Designing a minibinder against Treponema holo-[acyl-carrier-protein] synthase

A site built mostly from β-strands poses a mixed chemical problem. On holo-[acyl-carrier-protein] synthase from Treponema, isoleucine, leucine and valine lie among hydroxyl groups, charged side chains and backbone amides. A binder has to cover the greasy surface while compensating any polar group it takes away from water.

Nothing here is measured: structures and binding effects alike are computed predictions.

Target sequence: MILGLGIDIVEVSRLEKWLNDKKLLERFFNKEELEYVLSKRDGAAPSLAVRFAAKEAFGKALGTGLAGIELKDIAVANDKTGRPFLELFGTALQALKEKGGASIHLSLTHEKTTAAAVVIIEG

Starting binder, 85 residues: SLTAEEKKQIAEAVDKFDGGAVWFVRSDDGSLIAFAFEEMGRRRKNPPLLQQLAAKMIELASKPPEEYQEVMEEILALALELARQ

In silico complex, binder last:
Amino acid sequence: MILGLGIDIVEVSRLEKWLNDKKLLERFFNKEELEYVLSKRDGAAPSLAVRFAAKEAFGKALGTGLAGIELKDIAVANDKTGRPFLELFGTALQALKEKGGASIHLSLTHEKTTAAAVVIIEG
Amino acid sequence: SLTAEEKKQIAEAVDKFDGGAVWFVRSDDGSLIAFAFEEMGRRRKNPPLLQQLAAKMIELASKPPEEYQEVMEEILALALELARQ
Repeated sequence: MILGLGIDIVEVSRLEKWLNDKKLLERFFNKEELEYVLSKRDGAAPSLAVRFAAKEAFGKALGTGLAGIELKDIAVANDKTGRPFLELFGTALQALKEKGGASIHLSLTHEKTTAAAVVIIEG
Repeated sequence: SLTAEEKKQIAEAVDKFDGGAVWFVRSDDGSLIAFAFEEMGRRRKNPPLLQQLAAKMIELASKPPEEYQEVMEEILALALELARQ
């Protein structure tokens, strides 16, 4: 049963400035995410933007937004085939459990100027 | 499946938004709560595109989990098209 669905759309240009602010990046993204994003060189800004969109979409799927949830506790990881999925830690994992969530579905896409994510929390 | 009333709630929430997005969650008692958020501080009007987005969200609720990814990709395509407006 779907417990929630969230969609978020992010302008890539918003995140371009963040790439030059190490403290901001480390506050909102975990180490593995940053290593992946920074390995992309010219693709770093869209890659960062879509990960931010995924975190926001998760908060929308919860129905509460991200209040009381550390953004770096919501991580976009990639499997061996490059398919993205969400890993949850700390405050985000606790929020999923409190909602009764059993699994998470993630889809991401980006263009040069726009990134979007959709998250489903399934019970 | 969504009830007829729940489908109406989602459609009305989408219809009321000027450039936002519509989400839904289920409460602990199983009832549907539809949410609507203003996205990115911009407002856009495209009634046919918003209707397609609402229809896809309703379709998703009737799908088995193995079909979610296909519908989610369609939802994203509509969301990006709406953002281009």

The starting binder meets the target mainly through its first strand and third helix. Each candidate is made from the best design so far and compared with it, and substitutions carry forward only where stated.

1. Before Y68K goes on the order sheet, is it predicted to hurt binding? Yes, predicted binding suffers badly. Tyr68, in the binder's third helix, rests against the target's Ile2, His105 and Ile120. With lysine, no reliable bound arrangement emerges, so new contacts cannot be read. A flexible, charged chain is probably a poor substitute for a ring on this largely nonpolar patch.

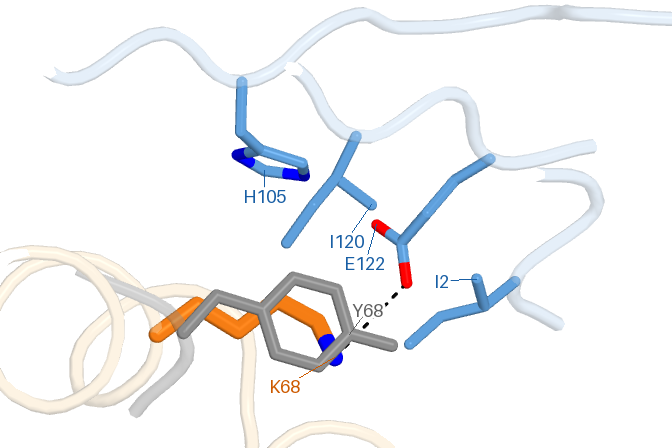
Y68K is shown with the old side chain in gray, the new one in orange, and target residues Ile2, His105, Ile120 and Glu122 in blue. In every panel, a dashed line is a polar contact in that particular model; the text goes by what most predictions agree on, which may be fewer bonds.

2. Following E39Q, how does the binder compare with the best design so far? It is predicted to bind comparably, and the substitution is not kept. Neither glutamate nor glutamine holds a lasting target contact from this loop, which may be why removing the charge matters little. Elsewhere, binder Ala83 loses touch with target Ile9.

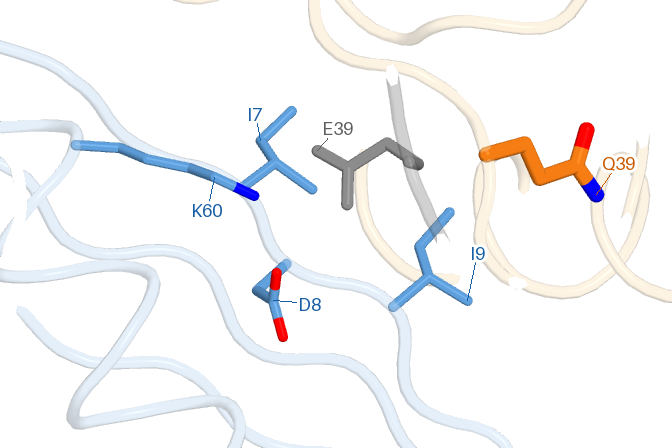
E39Q is shown with target residues Ile7, Asp8, Ile9 and Lys60.

3. What is the binding consequence of L80E? Reduced binding is predicted. Leu80, in the binder's third helix, covers the target's Thr109, Glu111, Thr114 and Ala116. Glutamate still lies against Thr109 and hydrogen-bonds to it, but gives up the other packing and brings a negative charge near Glu111. Repulsion and lost coverage likely outweigh the new bond.

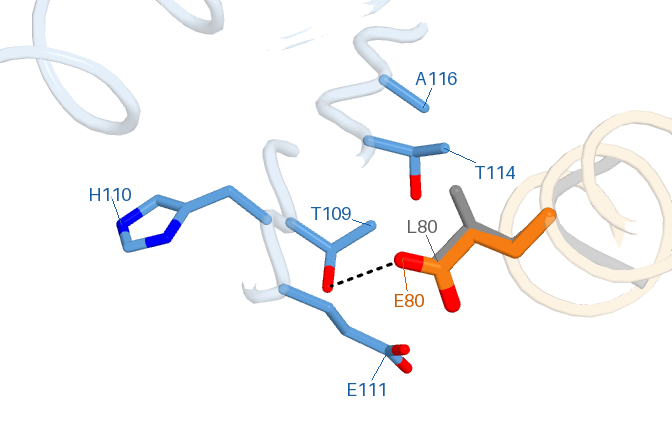
L80E is shown with target residues Thr109, Glu111, Thr114 and Ala116.

4. Is M72Y a help, a hindrance, or neither? A severe hindrance to predicted binding. From the third helix, binder Met72 reaches across the target's His105, Leu106, Ser107, Val118 and Ile120. The tyrosine candidate cannot be placed on the target with confidence. Methionine can bend to fit a surface, whereas a rigid, bulky ring plausibly finds too little room.

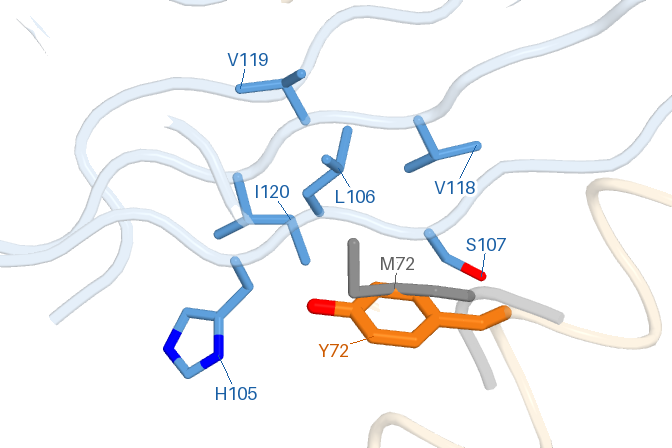
M72Y is shown with target residues His105, Leu106, Ser107, Val118 and Ile120.

5. Would E73Q tighten or loosen the grip on the target? Tighten it, as modelled, and E73Q carries forward. This third-helix position only grazes target Ser107 with either side chain, so its own contacts do not explain the gain. The differences lie elsewhere: binder Phe17 now meets target Ile9, binder Met57 meets target Ile7, and binder Val22 forms a backbone hydrogen bond with that same Ile7.

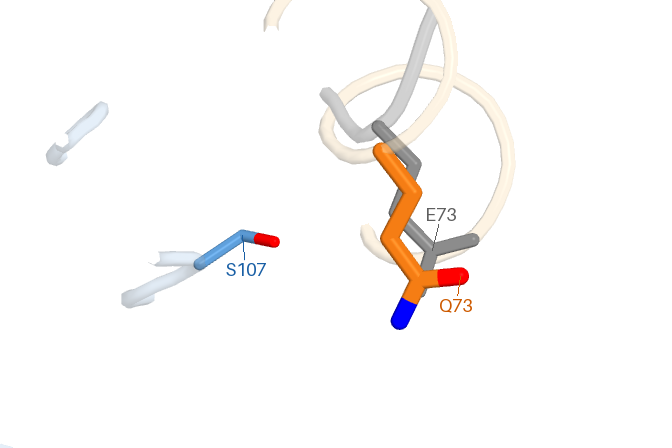
E73Q is shown with target residue Ser107.

6. Before K16R is ordered, should it be expected to hurt binding? Yes, predicted binding suffers. Neither lysine nor arginine engages the target from this spot in the first helix. Even so, binder Phe17 leaves target Ile9, binder Arg26 leaves target Met1, and binder Val22 loses its backbone bond to target Ile7. Binder Met40 and Met57 pick up target Ile9 and Leu5, respectively. Why so mild a substitution has these effects is unclear.

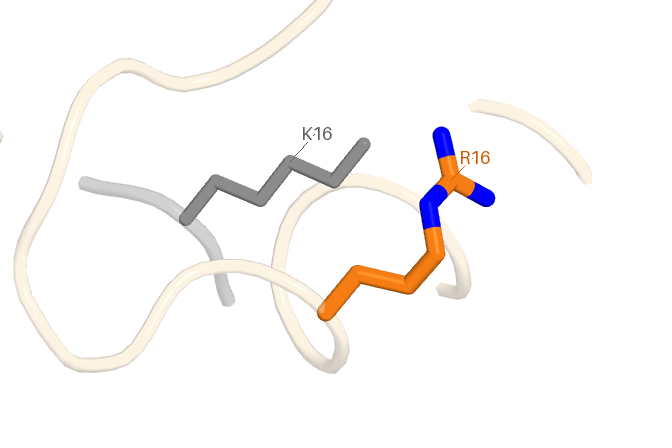
K16R is shown with the old binder laid onto the new pose and no target residue close enough to draw.

7. Following L76R, how does the candidate compare with the best design so far? It is predicted to bind worse. Leu76, in the binder's third helix, spans target Ser107, Leu108 and Thr109 as well as Ala116, Ala117 and Val118. Arginine keeps the first group, adding hydrogen bonds to Ser107 and the Leu108 backbone, but abandons the second. The polar bonds apparently do not repay the loss of nonpolar packing.

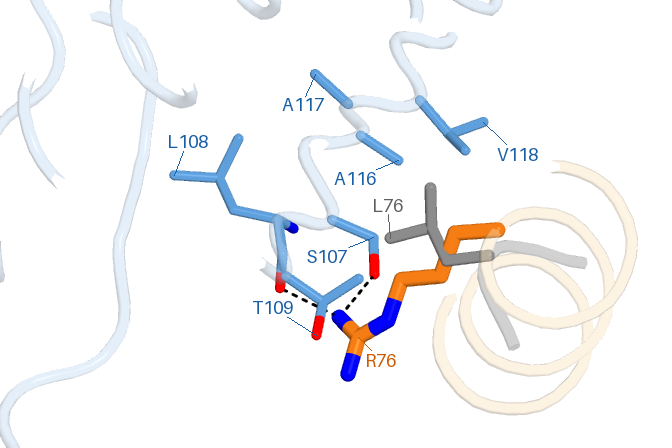
L76R is shown with target residues Ser107 to Thr109 and Ala116 to Val118.

8. In brief, what does R26Q do to binding? It reduces predicted binding. Arg26, on the binder's first strand, lies against target Met1 and Leu3, hydrogen-bonds to the backbone of target Ile2, and pairs its own backbone with Leu3. Glutamine maintains none of this. The binder shifts, its Val22 unpairs from target Ile7, and its Glu38 approaches the like-charged target Asp8. Arginine may help hold the strand in place.

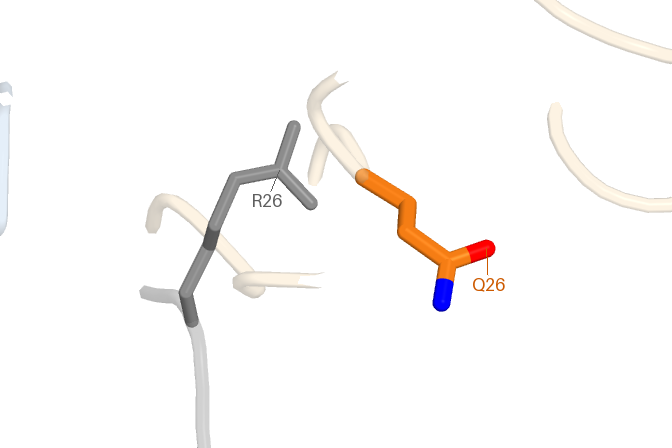
R26Q is shown with the old binder overlaid on the new pose and no target residue near enough to draw.

9. What is the verdict on E39G: help, hindrance, or neither? A help to predicted binding, so it joins E73Q. The loop position still has no lasting contact with the target. Binder Arg26 trades its hydrogen bond to the target's Ile2 backbone for one from its own backbone to target Lys99. Since glutamine was neutral here in an earlier background, glycine's backbone freedom may matter more than charge removal, though the contacts do not settle this.

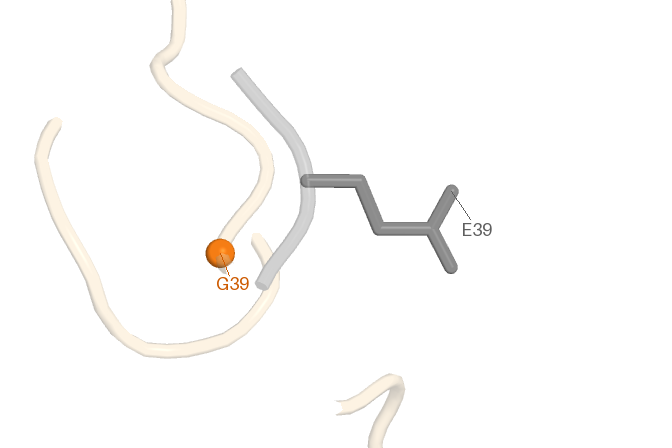
E39G is shown with no target residue close enough to draw.

10. Would F24I+R84K tighten or loosen the grip? Loosen it greatly, by prediction. Phe24, on the binder's first strand, nestles against target Ile2 and Leu5 and pairs with the Leu5 backbone. Isoleucine holds none of these contacts, and binder Gly20 loses its backbone bond to target Ile9. In the third helix, Lys84 preserves arginine's salt bridge to target Glu111. Suspicion falls on the missing ring, but neither substitution is tested alone.

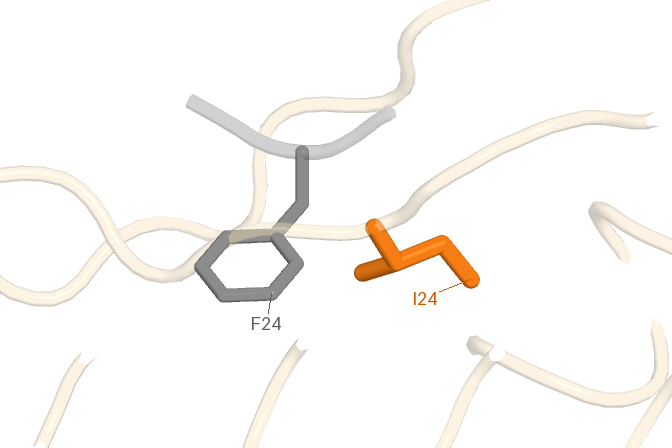
F24I is shown with the old binder laid onto the new pose and no target residue within drawing range.

11. Before R26D+Y68F goes on the order sheet, does it hurt binding? Yes, modelled binding suffers greatly. In the third helix, Phe68 retains tyrosine's contacts with target Ile2, His105 and Ile120. On the strand, Asp26 merely brushes target Met1, losing arginine's bonds to target Leu3 and Lys99. The binder shifts, and its Glu38 forms a salt bridge with target Lys60. The short, acidic aspartate is the likelier cause, although the pair cannot be separated.

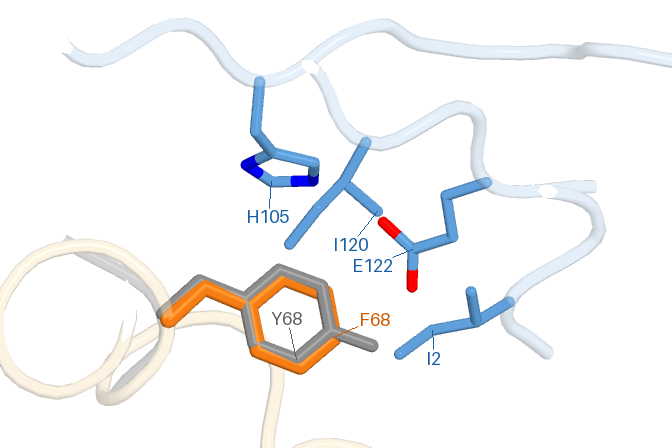
Y68F is shown with target residues Ile2, His105, Ile120 and Glu122.

12. Following K7A, how does the binder compare with the best design so far? It is predicted to bind far worse. This first-helix position makes no persistent target contact before or after. Yet binder Phe17 and Gly20 let go of target Ile9, which binder Met40 and Ala79 touch instead, and binder Val22 stops packing against target Ile7. Lysine might support the binder's own fold, but the contacts offer no direct explanation.

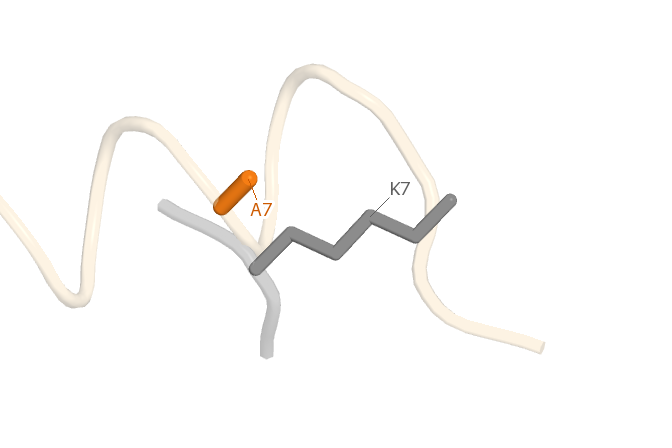
K7A is shown with no target residue near enough to draw.

13. What is the binding consequence of G20A+Q69M? Sharply reduced binding is predicted. The binder's loop residue Gly20 pairs with the backbone of target Ile9, and its third-helix Gln69 hydrogen-bonds to the backbone of target Leu106. Both bonds vanish as the binder shifts, with Met69 only skimming target Arg83, Leu106 and Ser107. Alanine may restrict the loop, and methionine lacks glutamine's amide, so either or both could be responsible.

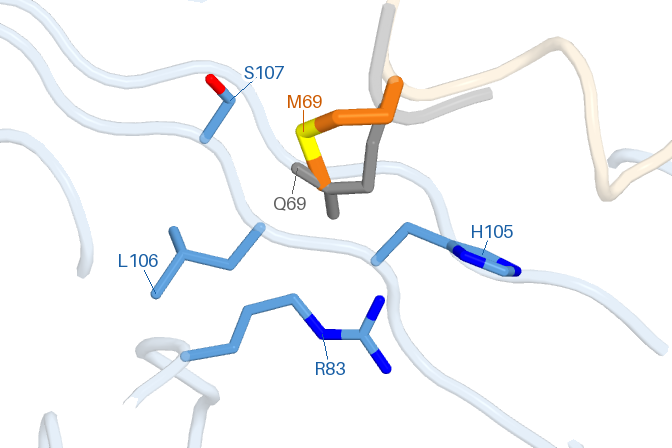
Q69M is shown with target residues Arg83, His105, Leu106 and Ser107.

14. Is A21V+L60A a help, a hindrance, or neither? A major hindrance, as computed. Ala21, on the binder's first strand, touches target Lys60, while Leu60, in its second helix, contacts target Leu5 and Ile120. The candidate yields no trustworthy complex. Valine might crowd the strand and alanine might leave a hollow, but their shares of the loss are unknown.

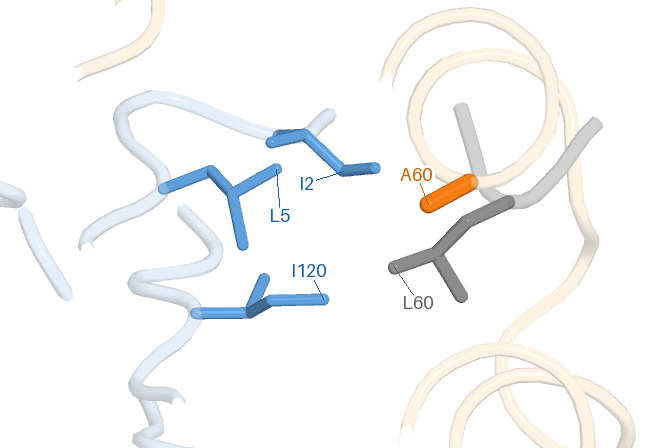
L60A is shown with target residues Ile2, Leu5 and Ile120.

15. Would A11E+K16R tighten or loosen the grip? Tighten it, by prediction, and both carry forward. Neither first-helix position holds on to the target before or after, and binder Val25 simply moves from target Leu62 to Ala61, which hardly explains the gain. K16R alone was unfavorable before E39G was present, so its effect may depend on context. A11E is never tried alone and cannot take the credit.

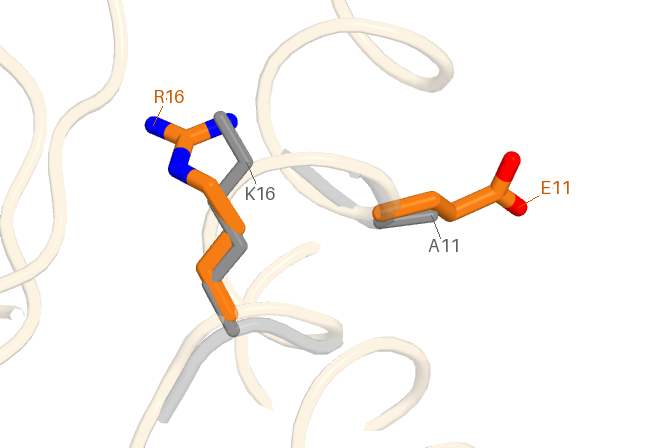
A11E+K16R is shown with no target residue close enough to draw.

16. Before F24Y is ordered, should it be expected to hurt binding? Yes, predicted binding falls steeply. On the first strand, tyrosine loses phenylalanine's packing against target Ile2 and Leu5, along with the backbone bond to Leu5. Binder Gly20 also unpairs from target Ile9. The added hydroxyl is probably hard to accommodate among nonpolar side chains, and the earlier isoleucine candidate hints that shape matters too.

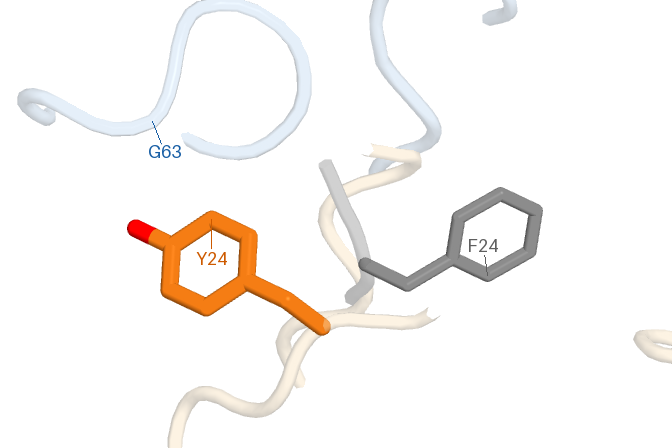
F24Y is shown with target residue Gly63 and the old binder laid onto the new pose.

17. Following R26K+R84E, how does the candidate compare with the best design so far? It is predicted to bind far worse. On the strand, Lys26 keeps the positive charge but loses arginine's contacts with target Met1, Leu3 and Lys99. In the third helix, Glu84 forfeits the salt bridge to target Glu111 and only grazes target Thr113 and Thr114. The binder shifts as well. Either substitution may contribute, though charge alone seems insufficient at position 26.

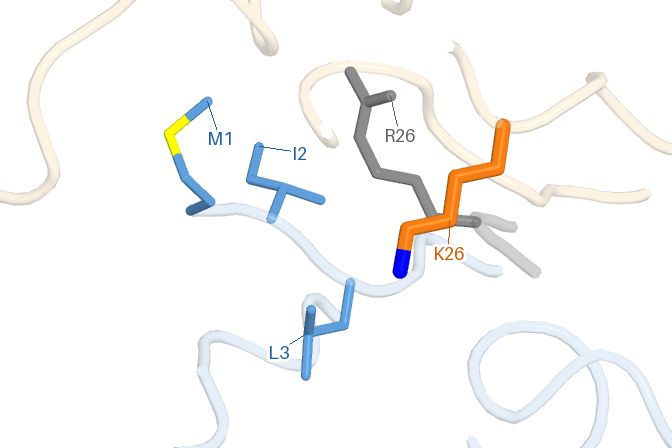
R26K is shown with target residues Met1, Ile2 and Leu3.

The best design overall is candidate 15, carrying A11E+K16R+E39G+E73Q. It is predicted to bind far better than the starting binder, and its interface is modelled with confidence.

Final sequence: SLTAEEKKQIEEAVDRFDGGAVWFVRSDDGSLIAFAFEGMGRRRKNPPLLQQLAAKMIELASKPPEEYQEVMQEILALALELARQ

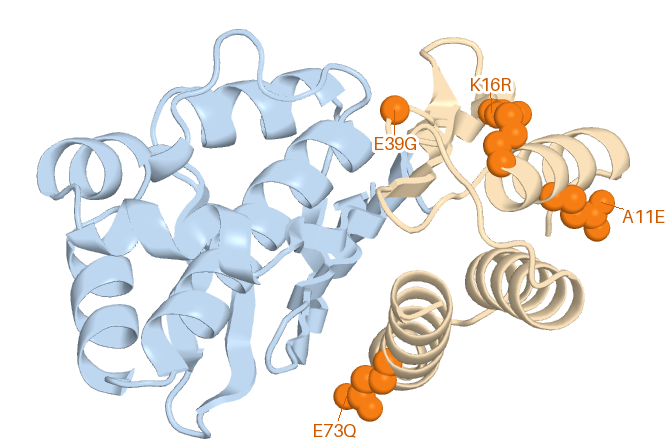
The whole final complex is shown with the target in pale blue, the binder in pale orange, and the side chains that differ from the start as orange spheres.

The predictions favor a binder that pairs backbone to backbone with the target, joining binder Gly20, Val22, Phe24 and Arg26 to target Ile9, Ile7, Leu5 and Leu3, respectively. Position 24 appears to want an aromatic ring without a hydroxyl. Position 26 appears to want arginine, since every candidate replacing it shifts on the target and fares worse.

Along the binder's third helix, they favor an aromatic ring at 68, flexible methionine at 72, and leucine at 76 and 80. Binder Gln69 adds a hydrogen bond, a positive side chain at 84 meets target Glu111, and binder Ala21 and Leu60 add packing, although these positions, like Gly20, are changed only in paired substitutions.

The predictions argue against putting charges on the nonpolar contacts, even when hydrogen bonds result, and against a bulky ring at 72. The favorable substitutions all lie at positions with little or no target contact, but K7A shows that such positions are not automatically safe. What fares best is to preserve the strand pairing and the nonpolar helix face while varying their surroundings with care.